# Reading a minibinder interface, side chain by side chain

The target is a DUF4148 domain-containing protein from Stenotrophomonas: MRNINMRYFMTKLVITSALLIGSGSAVAQGGGAAQFGALGGTHAGNALACGATPEQAAKLRASHKAQAKTVFGAEAGFDQAYDTAEAQTQKKITDAWKKGQYKPTSEVCSELMKQVRS

The starting design is a 67-residue minibinder: SEEQKEFVRQAREQFSKATLDEAQQLSRDVMSYLDELAKVTPDQNGVYRLKSAVYKLVIERLRKLNQ

Folding the sequences together gives this model.
Amino acid sequence: MRNINMRYFMTKLVITSALLIGSGSAVAQGGGAAQFGALGGTHAGNALACGATPEQAAKLRASHKAQAKTVFGAEAGFDQAYDTAEAQTQKKITDAWKKGQYKPTSEVCSELMKQVRS
Amino acid sequence: SEEQKEFVRQAREQFSKATLDEAQQLSRDVMSYLDELAKVTPDQNGVYRLKSAVYKLVIERLRKLNQ
Repeated sequence: MRNINMRYFMTKLVITSALLIGSGSAVAQGGGAAQFGALGGTHAGNALACGATPEQAAKLRASHKAQAKTVFGAEAGFDQAYDTAEAQTQKKITDAWKKGQYKPTSEVCSELMKQVRS
Repeated sequence: SEEQKEFVRQAREQFSKATLDEAQQLSRDVMSYLDELAKVTPDQNGVYRLKSAVYKLVIERLRKLNQ
């Protein structure tokens, strides 16, 4: 049960995706924008917890949004879905960090700070 | 870590073969799986790194498909 998940999931994902195309896979729609917005907010929240300035976090958010837009920009309501998920997730991360309930690892910080410097 | 590396390798393989619609759907499905994994794993930073890797694979694939 525990170890089979990664490889088995990928195999099932491929099979499921083919079947879902045929069966109308009605996932929680608009998910791409929201999912990537949440990830963008996670990036920004972790960067702030790693010591990035608000300006560096804003640059990171803008960069990730621009990239996500090349993928999901045709989705109706992309900007609003992305921005909403981004803001909510960033606040969740920074609030947890301020309360001492969450801290990014040094590996995460190293990777994120490389991105904000570039 | 070995399991995480294998996950990324398999995801890269799947994305490299995907059409536009397949890549978009694969992206949503993998992100949803990782969201569920995050609920039951103590390794939150590991899941975050997997999400970041998937994000990069999606962007890379769709840029190639776009031209």

The binder uses three helices. Helix 1 lies against the target's N-terminal region, and helix 2 reaches from there to target Q35, F36 and F72. Helix 3 follows a largely nonpolar surface running from target V71 through F36 and L39 to V108.

All structures here are computed, and calculation rather than experiment decides whether a mutation strengthens binding, weakens it or leaves it alone. Each design is compared with the baseline, the best design so far, and its mutations carry forward only if it is superior. Residues belong to the binder unless labelled as the target's.

## Helices 1 and 2 and the start of helix 3

The first design makes A11Y, enlarging a helix 1 alanine that only grazes target M10. By the score it is level with the baseline. The tyrosine reaches target L13, but the binder shifts, separating F7 from target M6 and D29 from target L13. The gain and the losses may cancel.

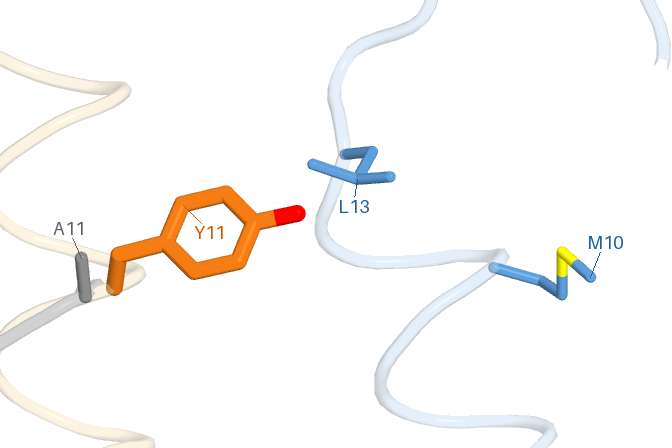
A11Y beside target M10 and L13, with the old side chain in gray, the new one in orange and target residues in blue. Only one of the repeated predictions is pictured each time, with dashes for its possible hydrogen bonds; the text counts only contacts that most of the models share.

On helix 2, S27M replaces a serine in faint contact with target Q35, F36 and F72. The result is inferior by the score. The binder cannot be placed reliably, so there are no new contacts to explain why.

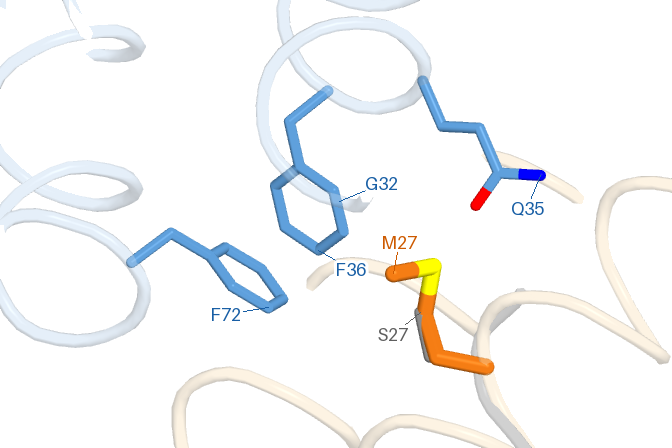
S27M with target G32, Q35, F36 and F72.

D29N and N45S come together. D29 rests against target L13 and hydrogen-bonds to target S17, while N45, on helix 3, hydrogen-bonds to target Y102 and touches target T105 and V108. This design is far inferior by the score, and its docking is uncertain. Serine may be too short to stand in for N45, but the charge lost at 29 could equally be responsible.

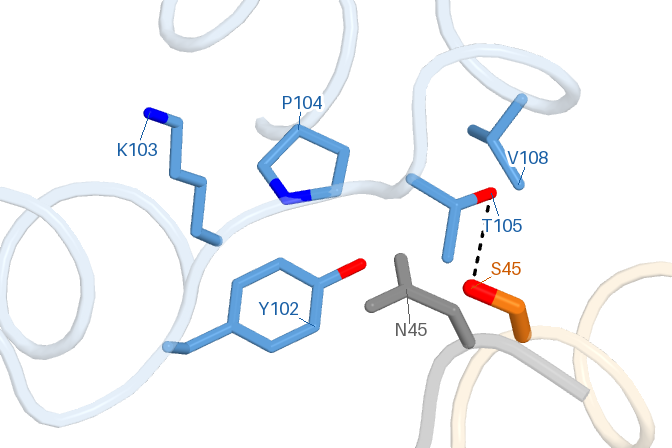
N45S beside the target's Y102 to T105 loop and V108.

M31Q changes a methionine that lies across target Q35 and F36. The score rates it inferior, and no dependable complex emerges. Glutamine has a similar length, but its polar amide is probably a poorer partner for an aromatic ring.

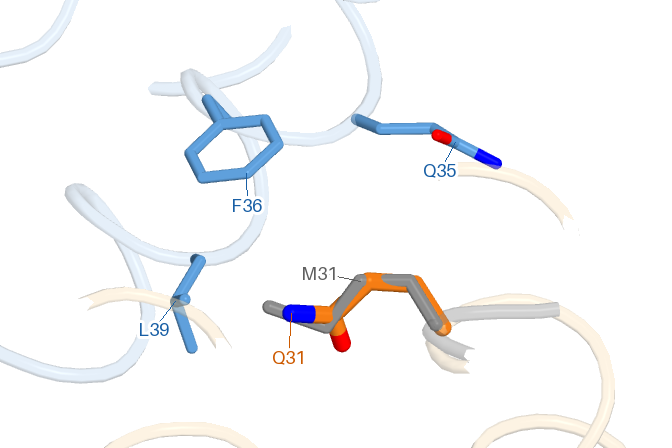
M31Q with target Q35, F36 and L39.

Y48H alters a helix 3 tyrosine that contacts target L39, T42, H43, V108 and L112 and hydrogen-bonds to that histidine. It proves inferior by the score, with the binder's position unresolved. A smaller, more polar ring likely cannot bridge the two target helices as tyrosine does.

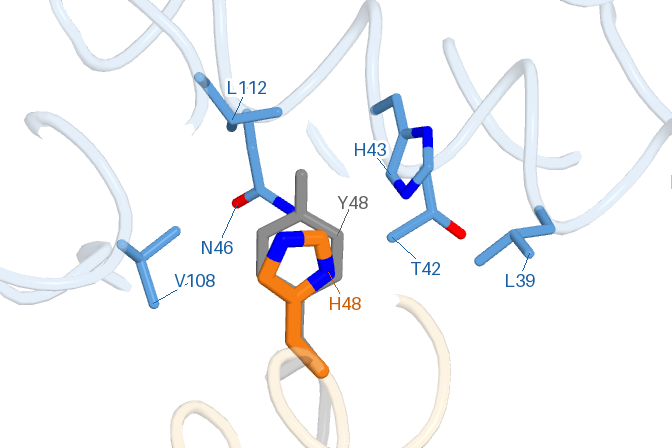
Y48H among target L39, T42, H43, N46, V108 and L112.

## The middle of helix 2

V30L adds one carbon to a valine that touches target L13. The design is far superior by the score and becomes the baseline. Leucine keeps that contact and also reaches target F9, suggesting that it fills the hydrophobic patch more completely. It also generally suits a helix better than beta-branched valine does.

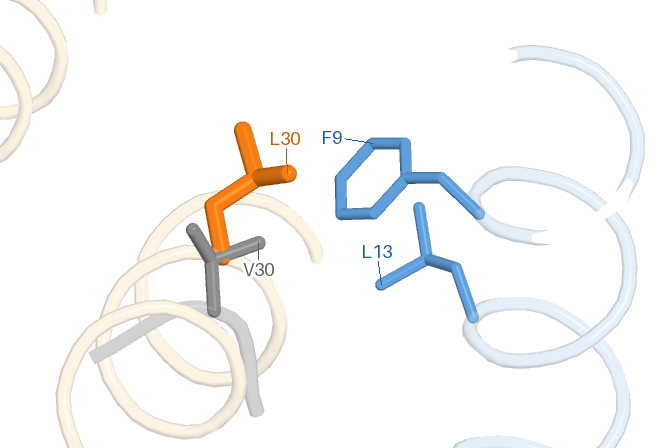
V30L with target F9 and L13.

M31W puts tryptophan in place of the methionine, which now meets target L39 as well as target Q35 and F36. By the score this is far inferior, and it yields no trustworthy arrangement. Taken with M31Q, it suggests that the site needs a nonpolar side chain of the right shape and cannot accommodate a rigid double ring.

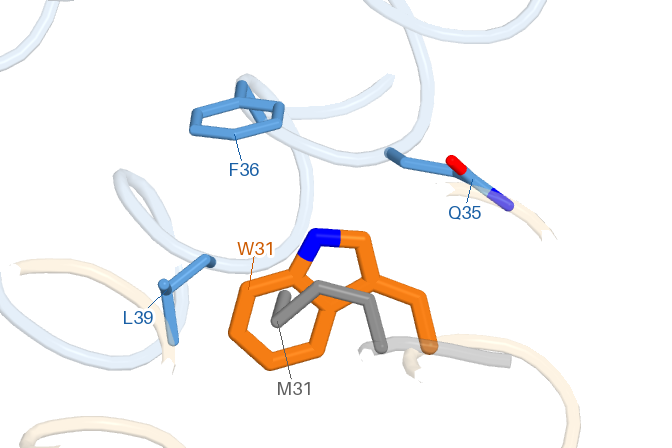
M31W with target Q35, F36 and L39.

The next design pairs R28Y with S32H. R28 lies against target G32 and F72, and both its backbone and S32 hydrogen-bond to target Q35. The pair is far inferior by the score, leaving the binding mode unclear. Two new rings may crowd the close approach to this target helix, though their effects cannot be separated.

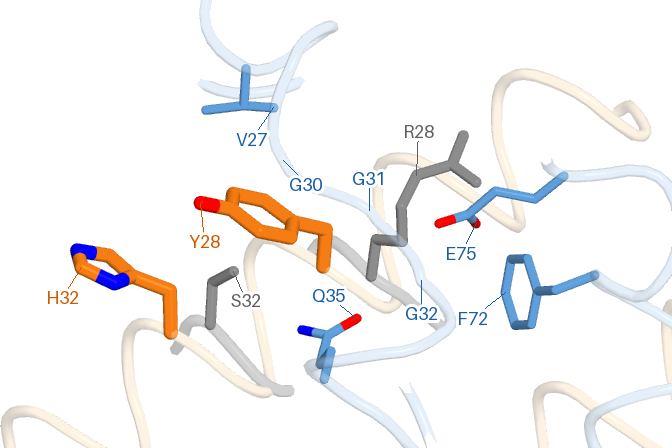
R28Y and S32H near target G32, Q35, F72 and E75.

D35H changes an aspartate with no consistent target partner. The score puts it far inferior to the baseline. Histidine finds no lasting partner either. Elsewhere, E3 and N45 gain contacts, while S32 loses its hydrogen bond to target Q35 and Y55 parts from target A68. The lost bond or the altered charge may matter, but the contacts give no direct explanation.

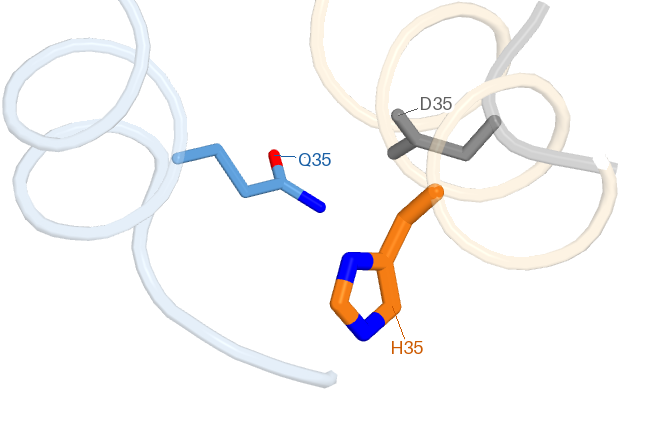
Binder mutation D35H near target Q35.

## Contacts across the three helices

F7Y adds a hydroxyl to a ring that sits against target F9, and the accompanying M31L replaces the methionine touching target Q35, F36 and L39. Together they are far inferior by the score, with no reliable placement. Branched leucine might fit less well than flexible methionine, or the hydroxyl might be poorly accommodated.

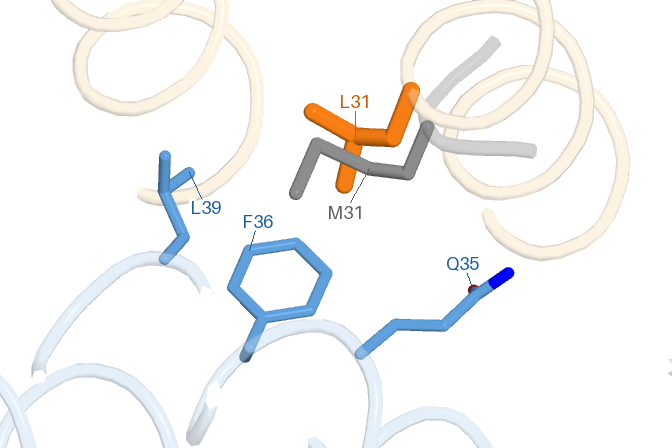
M31L with target Q35, F36 and L39.

F7M, on its own, swaps that ring beside target F9 for a flexible chain. Again the design is far inferior by the score and its geometry is uncertain. Being nonpolar is apparently not enough here, and phenylalanine's shape may support either the interface or the binder's own fold.

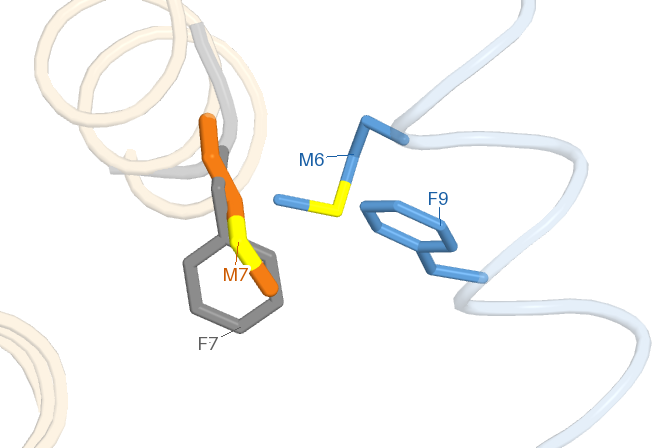
F7M near target M6 and F9.

N45D and Y48K introduce charges on helix 3. The asparagine engages target Y102, T105 and V108, and the tyrosine spans target L39, T42, H43 and V108. The outcome is far inferior by the score, without a well-defined complex. Burying charge against this surface is probably costly, although neither mutation can be blamed alone.

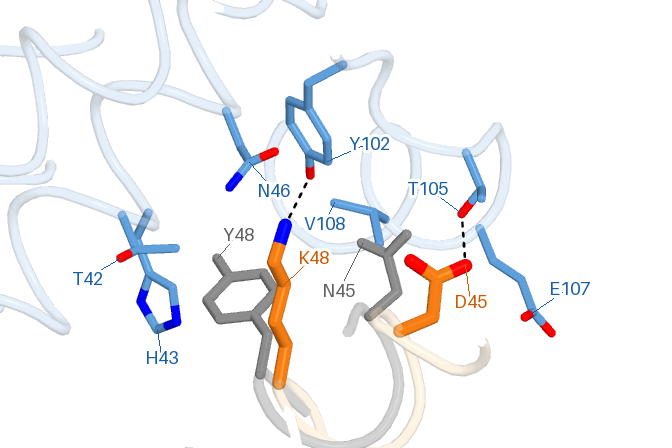
N45D and Y48K with target T42, H43, Y102, T105, E107 and V108.

K51Q shortens and neutralizes a lysine that leans on target L39. By the score, glutamine is far inferior, and where the binder sits becomes doubtful. Lysine's long hydrocarbon stem may cover the leucine better, or its positive charge may contribute.

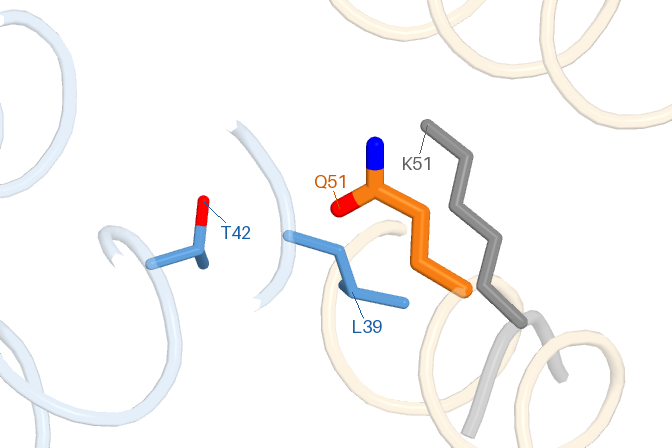
K51Q beside target L39 and T42.

S27R changes a serine that, in this baseline, touches target F36. The two designs are about equal by the score, so serine stays. Arginine contacts target G32, F36 and F72 and hydrogen-bonds to target Q35, while Q44 and N45 gain contacts with a target loop. However, Q24 lets go of target V71 and F72, and the R28 backbone loses its bond to target Q35, in what looks like an even trade. Since arginine fits, size alone is unlikely to explain S27M.

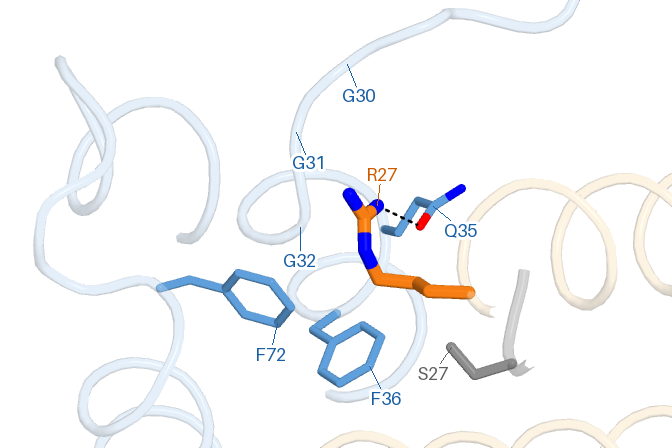
S27R with target G32, Q35, F36 and F72.

## Around target F36 and V71

E3A trims a glutamate that skims target R2 and N5, and in the same design V58T adds polarity where valine meets target F36 and V71. The combination is far superior by the score, and both mutations join V30L in the baseline. A3 just brushes target M6, and T58 keeps valine's partners. N45 gains a contact with target P104 and a hydrogen bond to the backbone of target T105, while S27 leaves target F36. Better seating against that loop may help, but neither mutation can be credited separately.

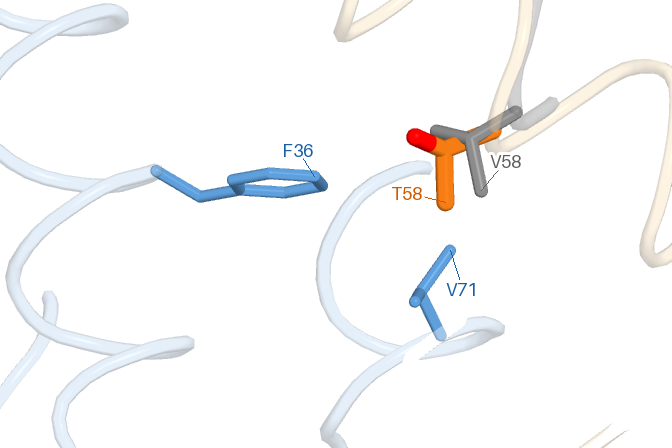
V58T with target F36 and V71.

Q24I replaces a helix 2 glutamine that hydrogen-bonds to the backbone of target V71 and rests on target F72. Isoleucine is far inferior by the score and gives no convincing docked structure. Its side chain cannot form hydrogen bonds, so it probably leaves that backbone group unsatisfied, however hydrophobic the neighbors are.

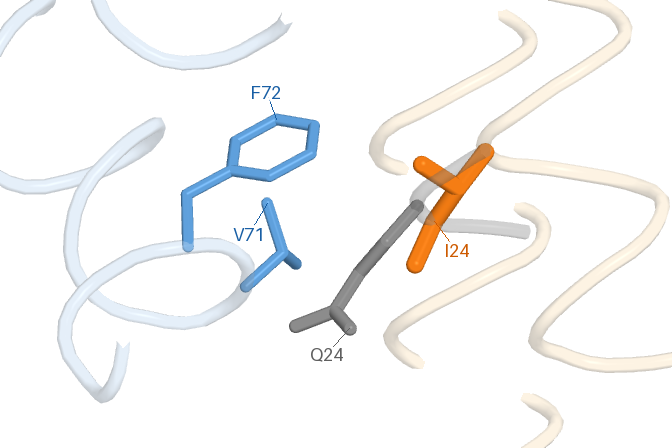
Q24I beside target V71 and F72.

Y55A removes a ring that contacts target F36, L39, H64 and Q67, along with hydrogen bonds to target Q67 and the target H64 backbone. The design is superior by the score, and the mutation is carried forward. Alanine touches only target F36. The binder shifts, bringing I59 onto that same ring and taking K51 off target L39. Despite its many contacts, tyrosine may have been holding helix 3 away from a better fit.

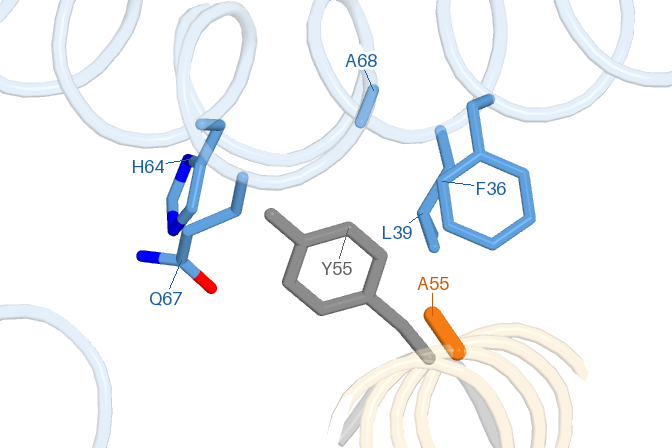
Y55A among target F36, L39, H64, Q67 and A68.

## The rim of the interface

R63H changes an arginine near the binder's C-terminus that has no regular contact with the target. The score is essentially unchanged, and the baseline stands. Histidine lightly touches target T70, and the binder moves so that R28 forms a salt bridge with target E75. Such a pair may add little if it is exposed to water.

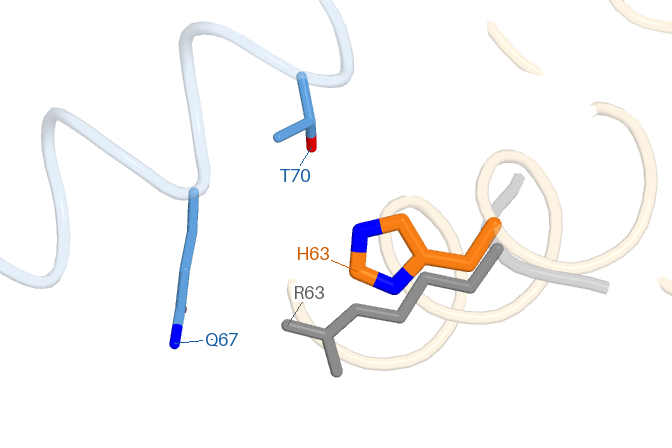
R63H near target Q67 and T70.

F7S and E36S place serines at two positions that lack persistent target contacts in this baseline. This design is far inferior by the score. The binder shifts, but neither serine engages the target, so the contacts do not explain the result. A structural role for F7 would fit the earlier F7M design, though E36S may contribute too.

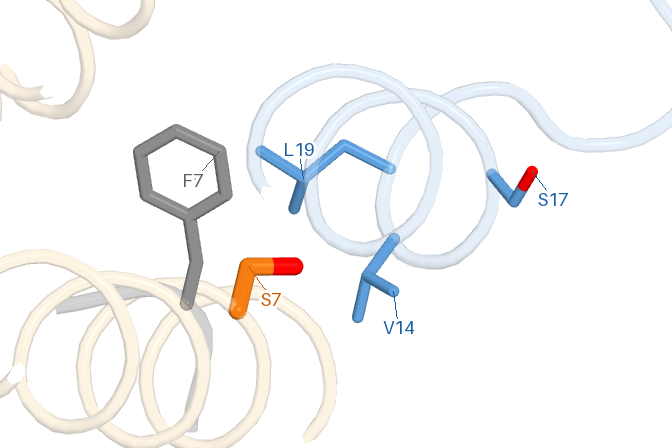
F7S with target V14, S17 and L19.

## What this target wants from a binder

The best design overall carries E3A, V30L, Y55A and V58T: SEAQKEFVRQAREQFSKATLDEAQQLSRDLMSYLDELAKVTPDQNGVYRLKSAVAKLTIERLRKLNQ

It is far superior to the start by the score, and its interface is predicted with confidence.

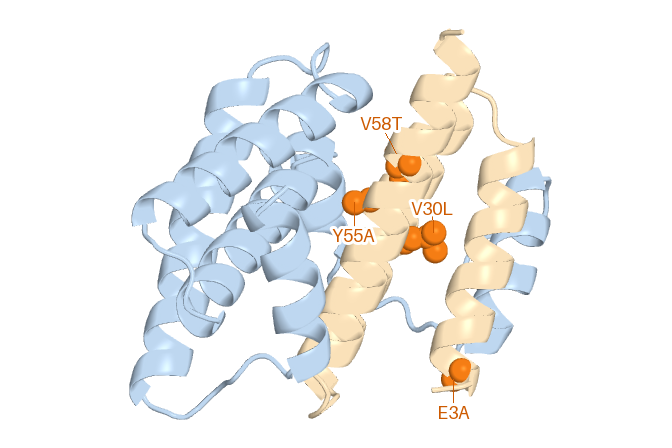
The final complex, with the target in pale blue, the binder in pale orange and side chains that differ from the start as orange spheres.

The predictions favor an interface carried by helices 2 and 3. On helix 2, they prefer a flexible, nonpolar methionine at 31 against target Q35 and F36, flanked by hydrogen bonds from Q24 to the target V71 backbone and from S32 and the R28 backbone to target Q35. Leucine is favored over valine at 30, although it is not among the final complex's main contacts.

On helix 3, the modelled interface has an asparagine at 45 bonding to the backbone of target K103 and T105, and a tyrosine at 48 bridging target L39, H43 and V108. Farther along, the predictions favor a small alanine at 55, with T58, I59 and L62 covering the patch formed by target F36 and V71.

Predicted binding suffers with glutamine or tryptophan at 31, isoleucine at 24, methionine at 27 or histidine at 48, and with paired rings at 28 and 32 or paired charges at 45 and 48. The predictions also favor keeping F7, D35 and K51, even though they touch the target little or not at all. Against this target, the number of contacts a side chain makes is a poor guide to whether it can be replaced.